Scientist: The target is a PaaI family thioesterase from Chloroflexota: MLRGMERHERTAQARFLDVNPFHRLLGVELLEQSPGHARLRLPAREELRGGVAGSLHGGVLSALADVACLAALQGLFDGRGRPAGTAELNISYLRPALGASIIAEARVLKHGRTLAVVDVDITDPDGRLVAKSRVSYAFRPA

The starting binder is a nanobody, numbered sequentially along its chain: DVQLQASGGGSVQAGGSLRLSCVASQNIDIFKDLGWYRQVPGSQRERVALIGWFYIKYAGSVEGRFTISRDNAKNSIYLQMNNLKPEDSAVYYCRAKGRGSYWGQGTQVTVSS

Structure prediction before any mutation:
Amino acid sequence: MLRGMERHERTAQARFLDVNPFHRLLGVELLEQSPGHARLRLPAREELRGGVAGSLHGGVLSALADVACLAALQGLFDGRGRPAGTAELNISYLRPALGASIIAEARVLKHGRTLAVVDVDITDPDGRLVAKSRVSYAFRPA
Amino acid sequence: DVQLQASGGGSVQAGGSLRLSCVASQNIDIFKDLGWYRQVPGSQRERVALIGWFYIKYAGSVEGRFTISRDNAKNSIYLQMNNLKPEDSAVYYCRAKGRGSYWGQGTQVTVSS
Repeated sequence: MLRGMERHERTAQARFLDVNPFHRLLGVELLEQSPGHARLRLPAREELRGGVAGSLHGGVLSALADVACLAALQGLFDGRGRPAGTAELNISYLRPALGASIIAEARVLKHGRTLAVVDVDITDPDGRLVAKSRVSYAFRPA
Repeated sequence: DVQLQASGGGSVQAGGSLRLSCVASQNIDIFKDLGWYRQVPGSQRERVALIGWFYIKYAGSVEGRFTISRDNAKNSIYLQMNNLKPEDSAVYYCRAKGRGSYWGQGTQVTVSS
């Protein structure tokens, strides 16, 4: 029976996927998470490709950026504001995502009372920047 | 203040199942996490399960047997407890964590051999 890494990976993935059905649909894997930071992996399944040249669809990259934003903000929720959702997402597509997976790394730049600003880098397995996103996330009074 | 009401406790034989519920007096999406704790007389409360926006955590002794879930529309969290063992007997408390902690009243779970 597999013990260490595979069991740990399944537990982390189950915890992540059990919380949000859209994350389960995408197949997002949580690699690291701390207050204001997160790193996610997205395996490149055929259902997520655009069909031409085999790259991942740009909409998938923007979805991953949005998910990574939430993952980075999770540890900063403290009851002072009610999460209200993504207010704006900007993304630049810089390289085709042709590899077996992509990595999103999100860093919170500002966590204000009504707005958080999160920076997201999406890279291929070789560390090359595939997309760059800025996400604004809104809070309402509790 | 947030008020939490826990329910669903009872007596079952080992191997049985119970489902606990905890209803909050306001939206639960504002909390960093919510969870279930348990306590036997003479001991500190121990964490059983947590659920946040992006994570679920379980105590090692209950992983694989217990499932925490949430329903934001009903301001509720649940604990499905399967394959119960006598050592799971305790008073179970729900908790909402924000800037401070809000605790529900306990609900007794008793598992007999």

Colleague: All the structures and binding effects here are model predictions, not experimental findings.

Scientist: The first round mutates the binder with Phe54→Val in CDR2 and Gly98→Lys in CDR3. True or false: this changes binding very little.

Colleague: False; predicted binding deteriorates. The binder's Phe54 lies against the target's Phe16, His23, Val67, Leu70, Ala71 and Gln74, a largely hydrophobic patch that valine may be too short to fill. Lysine also adds bulk where glycine grazes the target's Asp78. The variant has no reliable pose, so either could be responsible.

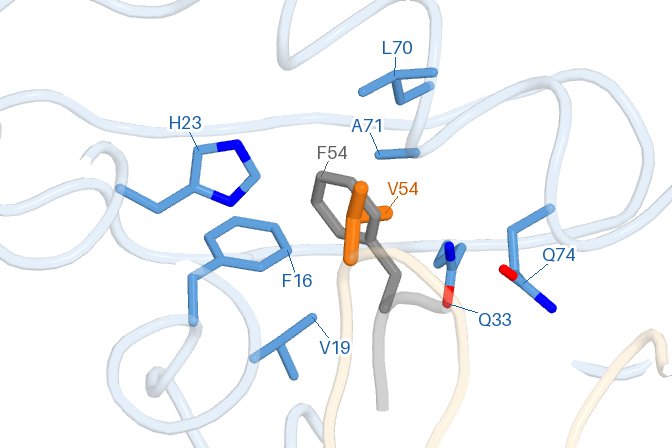
Phe54→Val near the target's Phe16, His23 and Leu70, with the old side chain gray, the new one orange and target residues blue. In every panel, a dashed line is a polar contact in that particular model; the text goes by what most predictions agree on, which may be fewer bonds.

Scientist: Should Gly52→Arg, Phe54→Leu and Ile56→Phe, all in CDR2, be avoided?

Colleague: Together, yes; predicted binding drops. The binder's Gly52 skims the target's Val19 and Gln74, and its Ile56 rests on the target's Asp18 and Val19. Enlarging both might crowd the loop while leucine changes the hydrophobic fit, but the new placement is uncertain.

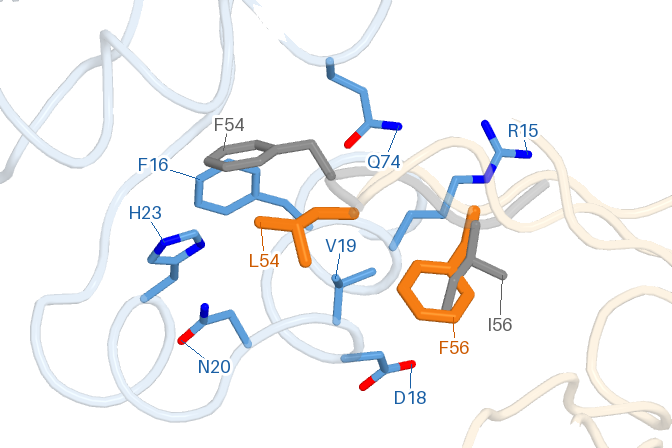
Phe54→Leu and Ile56→Phe, overlaid on the earlier pose, near the target's Asp18, Val19 and His23.

Scientist: Do Asp29→Glu in CDR1 and Phe54→His weaken the interaction?

Colleague: Yes, the modelled interaction weakens. The binder's Asp29 forms a salt bridge with the target's Arg82, and glutamate keeps the charge but lengthens the reach. Histidine brings a polar ring to the hydrophobic patch. Both are plausible costs, though neither new residue can be located with confidence.

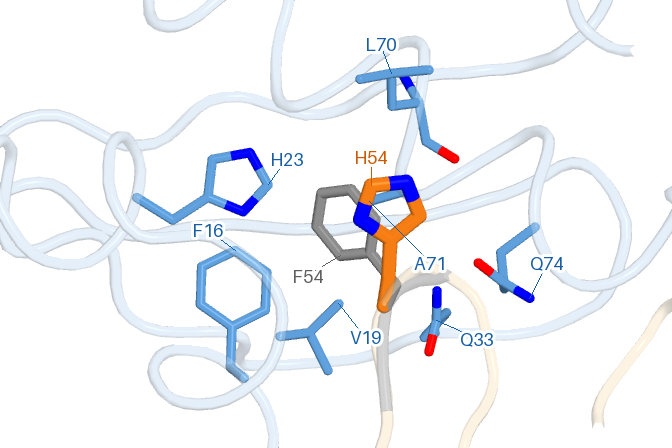
Phe54→His, overlaid on the earlier pose, near the target's His23, Leu70 and Ala71.

Scientist: What is the net effect of Phe54→Leu, Tyr55→Trp and Arg99→Asp?

Colleague: A net loss in predicted binding. The binder's Tyr55 leans on the target's Gln74. Its Arg99, in CDR3, makes a backbone hydrogen bond with the target's Asp78 and lies against Arg80. Aspartate could relieve repulsion from that arginine yet repel Asp78 instead. Without a dependable pose, the cause stays open.

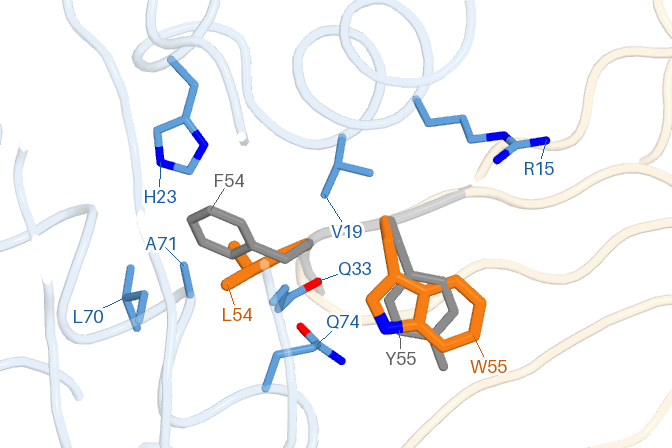
Phe54→Leu and Tyr55→Trp, overlaid on the earlier pose, near the target's Gln33, Leu70 and Gln74.

Scientist: What do Lys32→Tyr in CDR1 and Gly98→Ala do to the strength of the complex?

Colleague: Nothing notable is predicted, so the starting design remains the incumbent. The binder's Lys32 hydrogen-bonds through its backbone to the target's Gln74 and touches Gly75. Tyrosine could keep a backbone bond, and alanine adds only a methyl group, but the variant's contacts are unresolved.

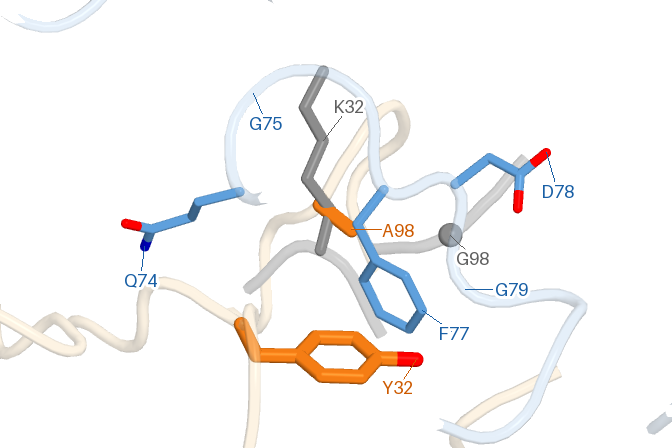
Lys32→Tyr and Gly98→Ala near the target's Gln74, Gly75 and Asp78.

Scientist: Is a variant with Ile30→Gly, Asp33→Glu and Arg99→Lys worth pursuing?

Colleague: No, it is expected to bind worse. In CDR1, the binder's Ile30 bonds backbone to backbone with the target's Gly79 and touches Arg82, while its Asp33 has no steady partner. Glycine removes a side chain and the other swaps preserve charge. No clear pose emerges to show which matters.

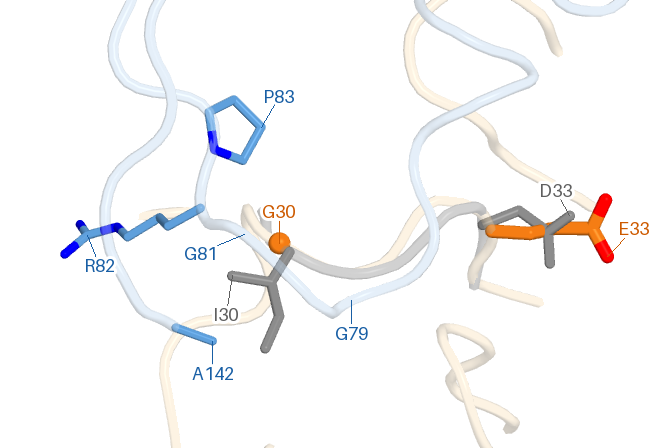
Ile30→Gly and Asp33→Glu, overlaid on the earlier pose, near the target's Gly79, Arg82 and Pro83.

Scientist: True or false: Asp29→Gly with Trp53→Phe leaves binding much as it is.

Colleague: False; computed binding declines. Glycine cannot form the salt bridge to the target's Arg82. In CDR2, the binder's Trp53 covers the target's Gln74, Phe77 and Pro83, and a smaller ring may fit differently. The lost charge is a reasonable suspect, although the variant's position is unclear.

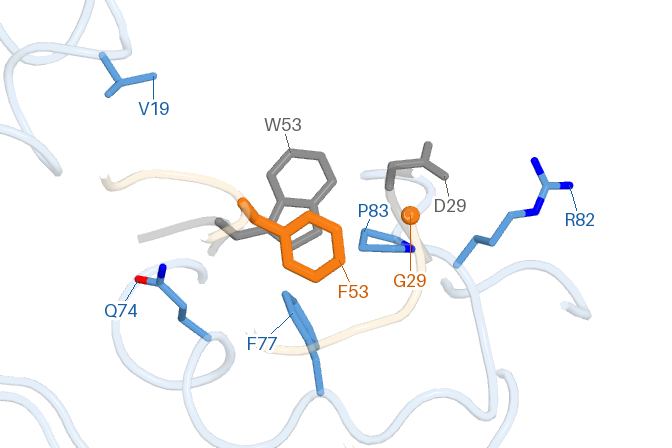
Trp53→Phe and Asp29→Gly near the target's Phe77, Arg82 and Pro83.

Scientist: Should Asp29→Glu with Gly98→Ala be avoided?

Colleague: Yes, predicted binding falls, and the pose is uncertain. Gly98→Ala also appears in the neutral pair, so suspicion leans toward glutamate. Pairing with the target's Arg82 may depend on side-chain length as well as charge.

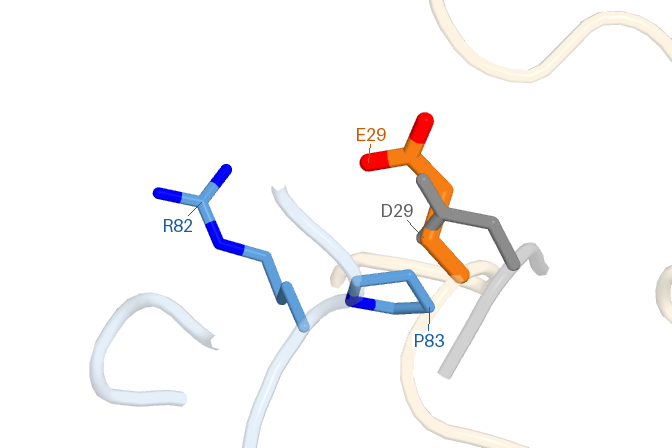
Asp29→Glu near the target's Arg82 and Pro83.

Scientist: Do Asn27→Trp, Ile30→Gly and Lys32→Arg, all in CDR1, weaken the interaction?

Colleague: No, the modelled interaction tightens, and this becomes the incumbent. Where the binder's Asn27 meets only the target's Arg82, tryptophan spreads over Gly79, Gly81, Arg82 and Ala142. The binder's Gly30 gives up isoleucine's packing but keeps the backbone bond to the target's Gly79. Its Arg32 keeps the bond to the target's Gln74 and now also lies against that residue.

The pose shifts, and the binder's Phe31 reaches the target's Gly79. A broad ring plausibly suits this glycine-rich loop, but the gain belongs to the three mutations together.

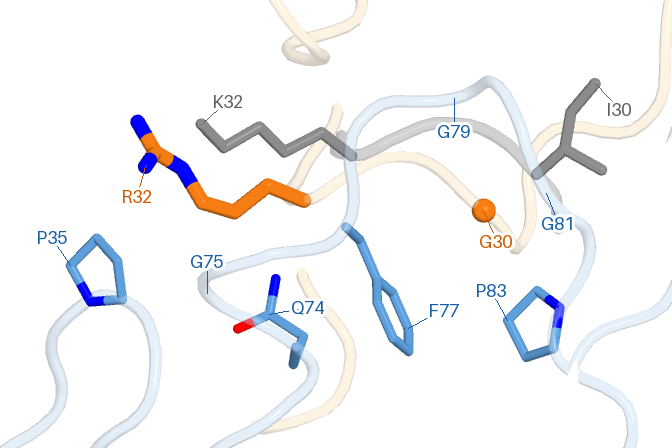
Ile30→Gly and Lys32→Arg near the target's Gln74, Gly75 and Gly79.

Scientist: What is the net effect of adding Trp53→Tyr and Gly98→His to that incumbent?

Colleague: A large predicted loss. The binder's Trp53 now sits on the target's Leu70, Gln74, Phe77 and Pro83, mostly nonpolar surroundings for a tyrosine hydroxyl. Its Gly98 brushes the target's Phe77, Asp78 and Gly79, where histidine may not fit. No trustworthy pose supports either explanation.

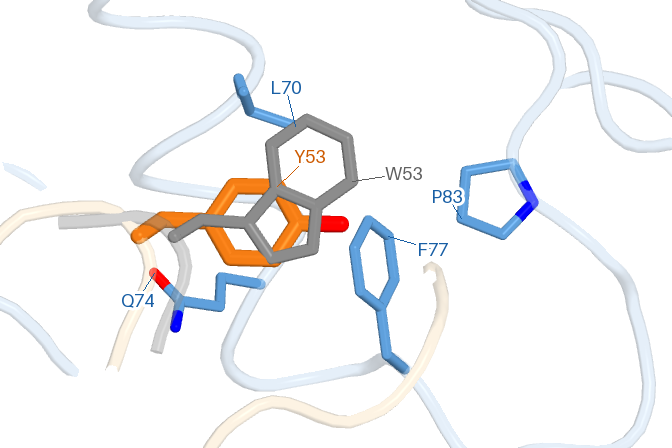
Trp53→Tyr near the target's Leu70, Phe77 and Pro83.

Scientist: What do Gly30→Asn and Phe54→Tyr do to the complex?

Colleague: They are predicted to weaken it. Asparagine may restrict the backbone shape that lets the binder's Gly30 bond to the target's Gly79. Tyrosine adds a hydroxyl where phenylalanine meets the target's His23, Val67, Leu70 and Ala71. Where either ends up is unknown.

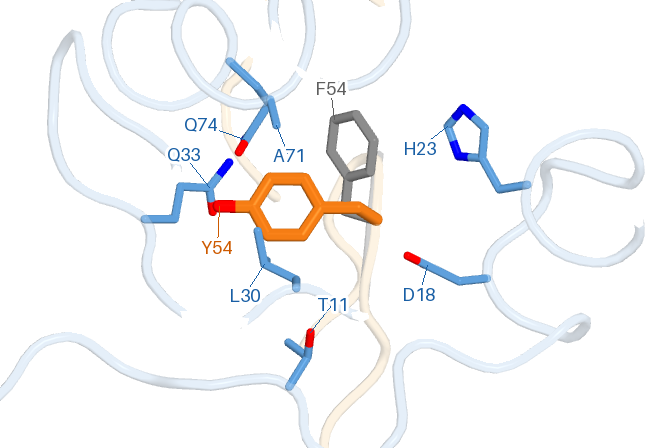
Phe54→Tyr, overlaid on the earlier pose, near the target's His23, Ala71 and Gln74.

Scientist: Is Asp33→Gln with Gly52→Leu worth pursuing?

Colleague: No, it is expected to bind far worse. The binder's Asp33 and Gly52 only graze the target's Gln74 and Val19, respectively, so the old contacts don't explain it, and the new ones are undetermined. Leucine, like arginine earlier, may be too bulky at position 52.

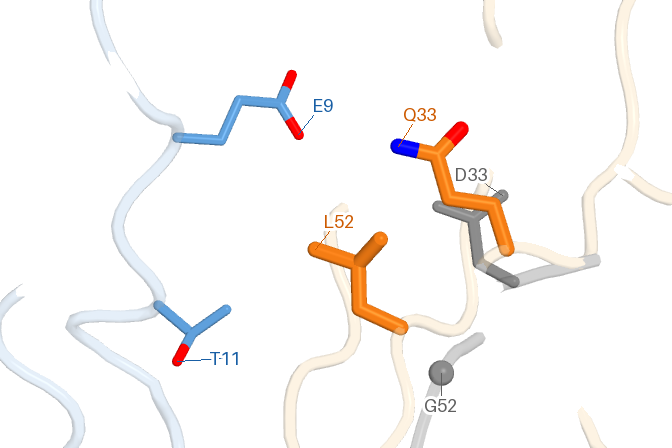
Gly52→Leu and Asp33→Gln, overlaid on the earlier pose, with the target's Glu9 and Thr11.

Scientist: True or false: Phe54→Arg and Lys57→Ile, both in CDR2, make little difference.

Colleague: False; predicted binding deteriorates. Arginine hydrogen-bonds to the target's His23 and Gln74 but abandons the hydrophobic packing. Isoleucine touches the target's Glu9 and Ala12 but loses lysine's salt bridge to Glu9. The binder's Arg32 also loses its bond to the target's Gln74. The new contacts apparently fail to repay those losses.

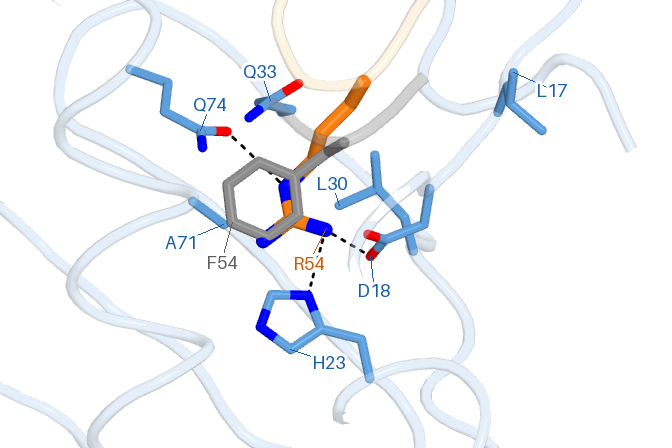
Phe54→Arg near the target's His23, Ala71 and Gln74.

Scientist: Should Phe54→Leu with Tyr55→Trp be avoided?

Colleague: No, the pair boosts predicted binding and gives a new incumbent. Leucine keeps contact with the target's Leu70 and Ala71 and gains a backbone bond to Asp18. Where tyrosine only skims the surface, tryptophan rests on the target's Ala14 and hydrogen-bonds to Gln33. The binder's Gly30 adds a backbone bond to the target's Asp78, though its Trp27 and Trp53 shed some packing.

This pair fares worse earlier alongside Arg99→Asp, so that mutation or the different CDR1 may account for the contrast.

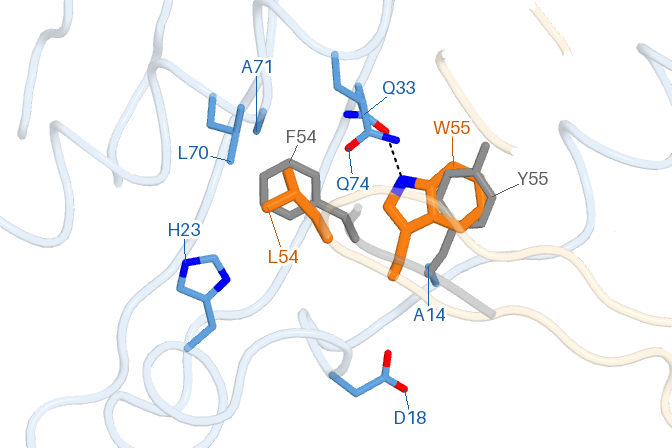
Phe54→Leu and Tyr55→Trp near the target's Ala14, Asp18, Gln33 and Leu70.

Scientist: Do Asp29→Arg and Leu54→Lys weaken the interaction?

Colleague: Yes, severely, according to the prediction. Arginine replaces the salt-bridge partner of the target's Arg82 with a like charge, and lysine brings a charge to the site by the target's Leu70 and Ala71. Both look unfavorable, though the binder cannot be placed reliably.

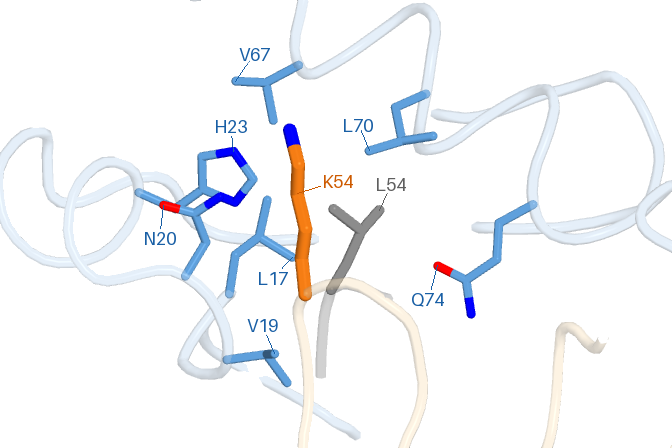
Leu54→Lys, overlaid on the earlier pose, near the target's His23, Val67 and Leu70.

Scientist: What is the net effect of Gly30→His and Gly98→His?

Colleague: A large loss in computed binding, with no settled pose. Both binder glycines lie by the target's Asp78 and Gly79, with Gly30 bonding to their backbones. Added rings could obstruct that close approach.

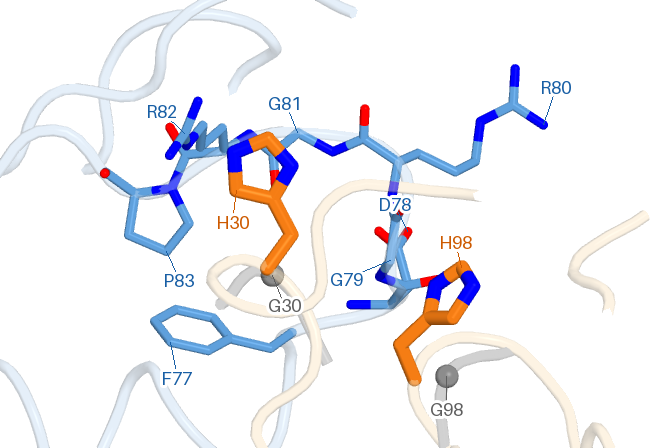
Gly30→His and Gly98→His, overlaid on the earlier pose, near the target's Phe77, Asp78 and Gly79.

Scientist: What do Trp27→Leu and Leu54→Asp do to the complex?

Colleague: They greatly weaken it in the model. Leucine offers less surface than tryptophan to the target's Arg82 and Ala142, and aspartate would be costly to bury beside the target's Leu70 and Ala71. The pose is too doubtful to apportion the loss.

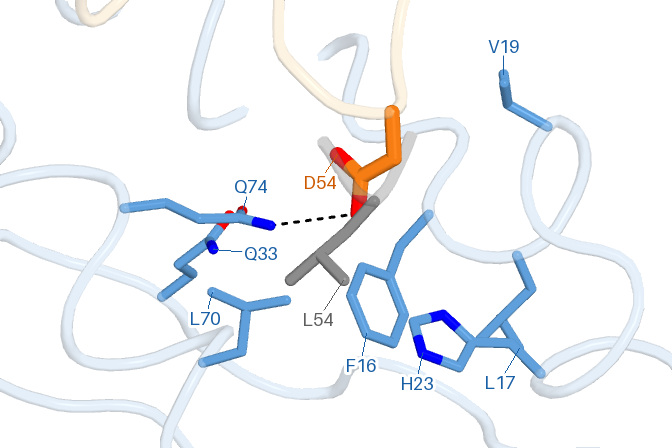
Leu54→Asp near the target's His23, Leu70 and Gln74.

Scientist: Is Gly52→Ala with Trp53→Ile worth pursuing?

Colleague: Yes, it is predicted to bind better and becomes the incumbent. Alanine grazes the target's Val19 and Gln74 just as glycine does. Isoleucine trades tryptophan's contacts with the target's Phe77 and Pro83 for Leu70 and Gln74. A compact hydrophobic side chain may sit better against that helix, though alanine could also help by stiffening the loop.

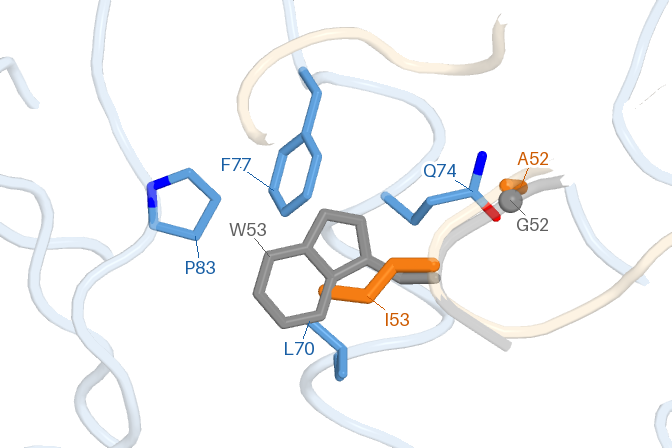
Trp53→Ile and Gly52→Ala near the target's Leu70, Gln74, Phe77 and Pro83.

Scientist: Which design comes out best overall?

Colleague: That last one, carrying Asn27→Trp, Ile30→Gly, Lys32→Arg, Gly52→Ala, Trp53→Ile, Phe54→Leu and Tyr55→Trp. It is predicted to bind far better than the start, with moderate confidence in its interface.

Its sequence is: DVQLQASGGGSVQAGGSLRLSCVASQWIDGFRDLGWYRQVPGSQRERVALIAILWIKYAGSVEGRFTISRDNAKNSIYLQMNNLKPEDSAVYYCRAKGRGSYWGQGTQVTVSS

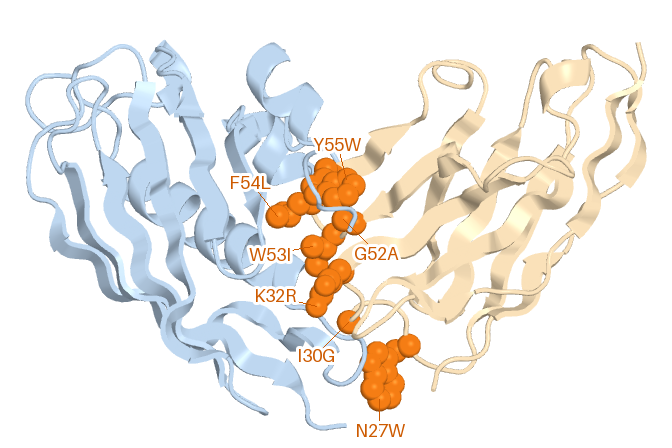
The final complex, with the target pale blue, the binder pale orange and side chains that differ from the start as orange spheres.

Scientist: So what does this target want from a binder?

Colleague: Against the target's Leu70, Ala71 and Gln74, the predictions favor medium-sized hydrophobic side chains, the binder's Ile53 and Leu54. Beside them, the binder's Trp55 offers hydrogen bonding to the target's Gln33 and Gln74, and its Ile56 covers the target's Val19.

At the target's Arg82, they favor a broad ring at binder position 27 and a short acid at 29. The target's Asp78 and Gly79 are held largely through backbone bonds from the binder's Gly30 and Arg99, while the binder's Arg32 bonds to the target's Gln74.

They disfavor polar or charged residues at binder position 54, replacing Asp29, bulk at 52 and 98, and enlarging Gly30 once CDR1 is remodelled. Every mutation is tested in combination, so these preferences remain inferences.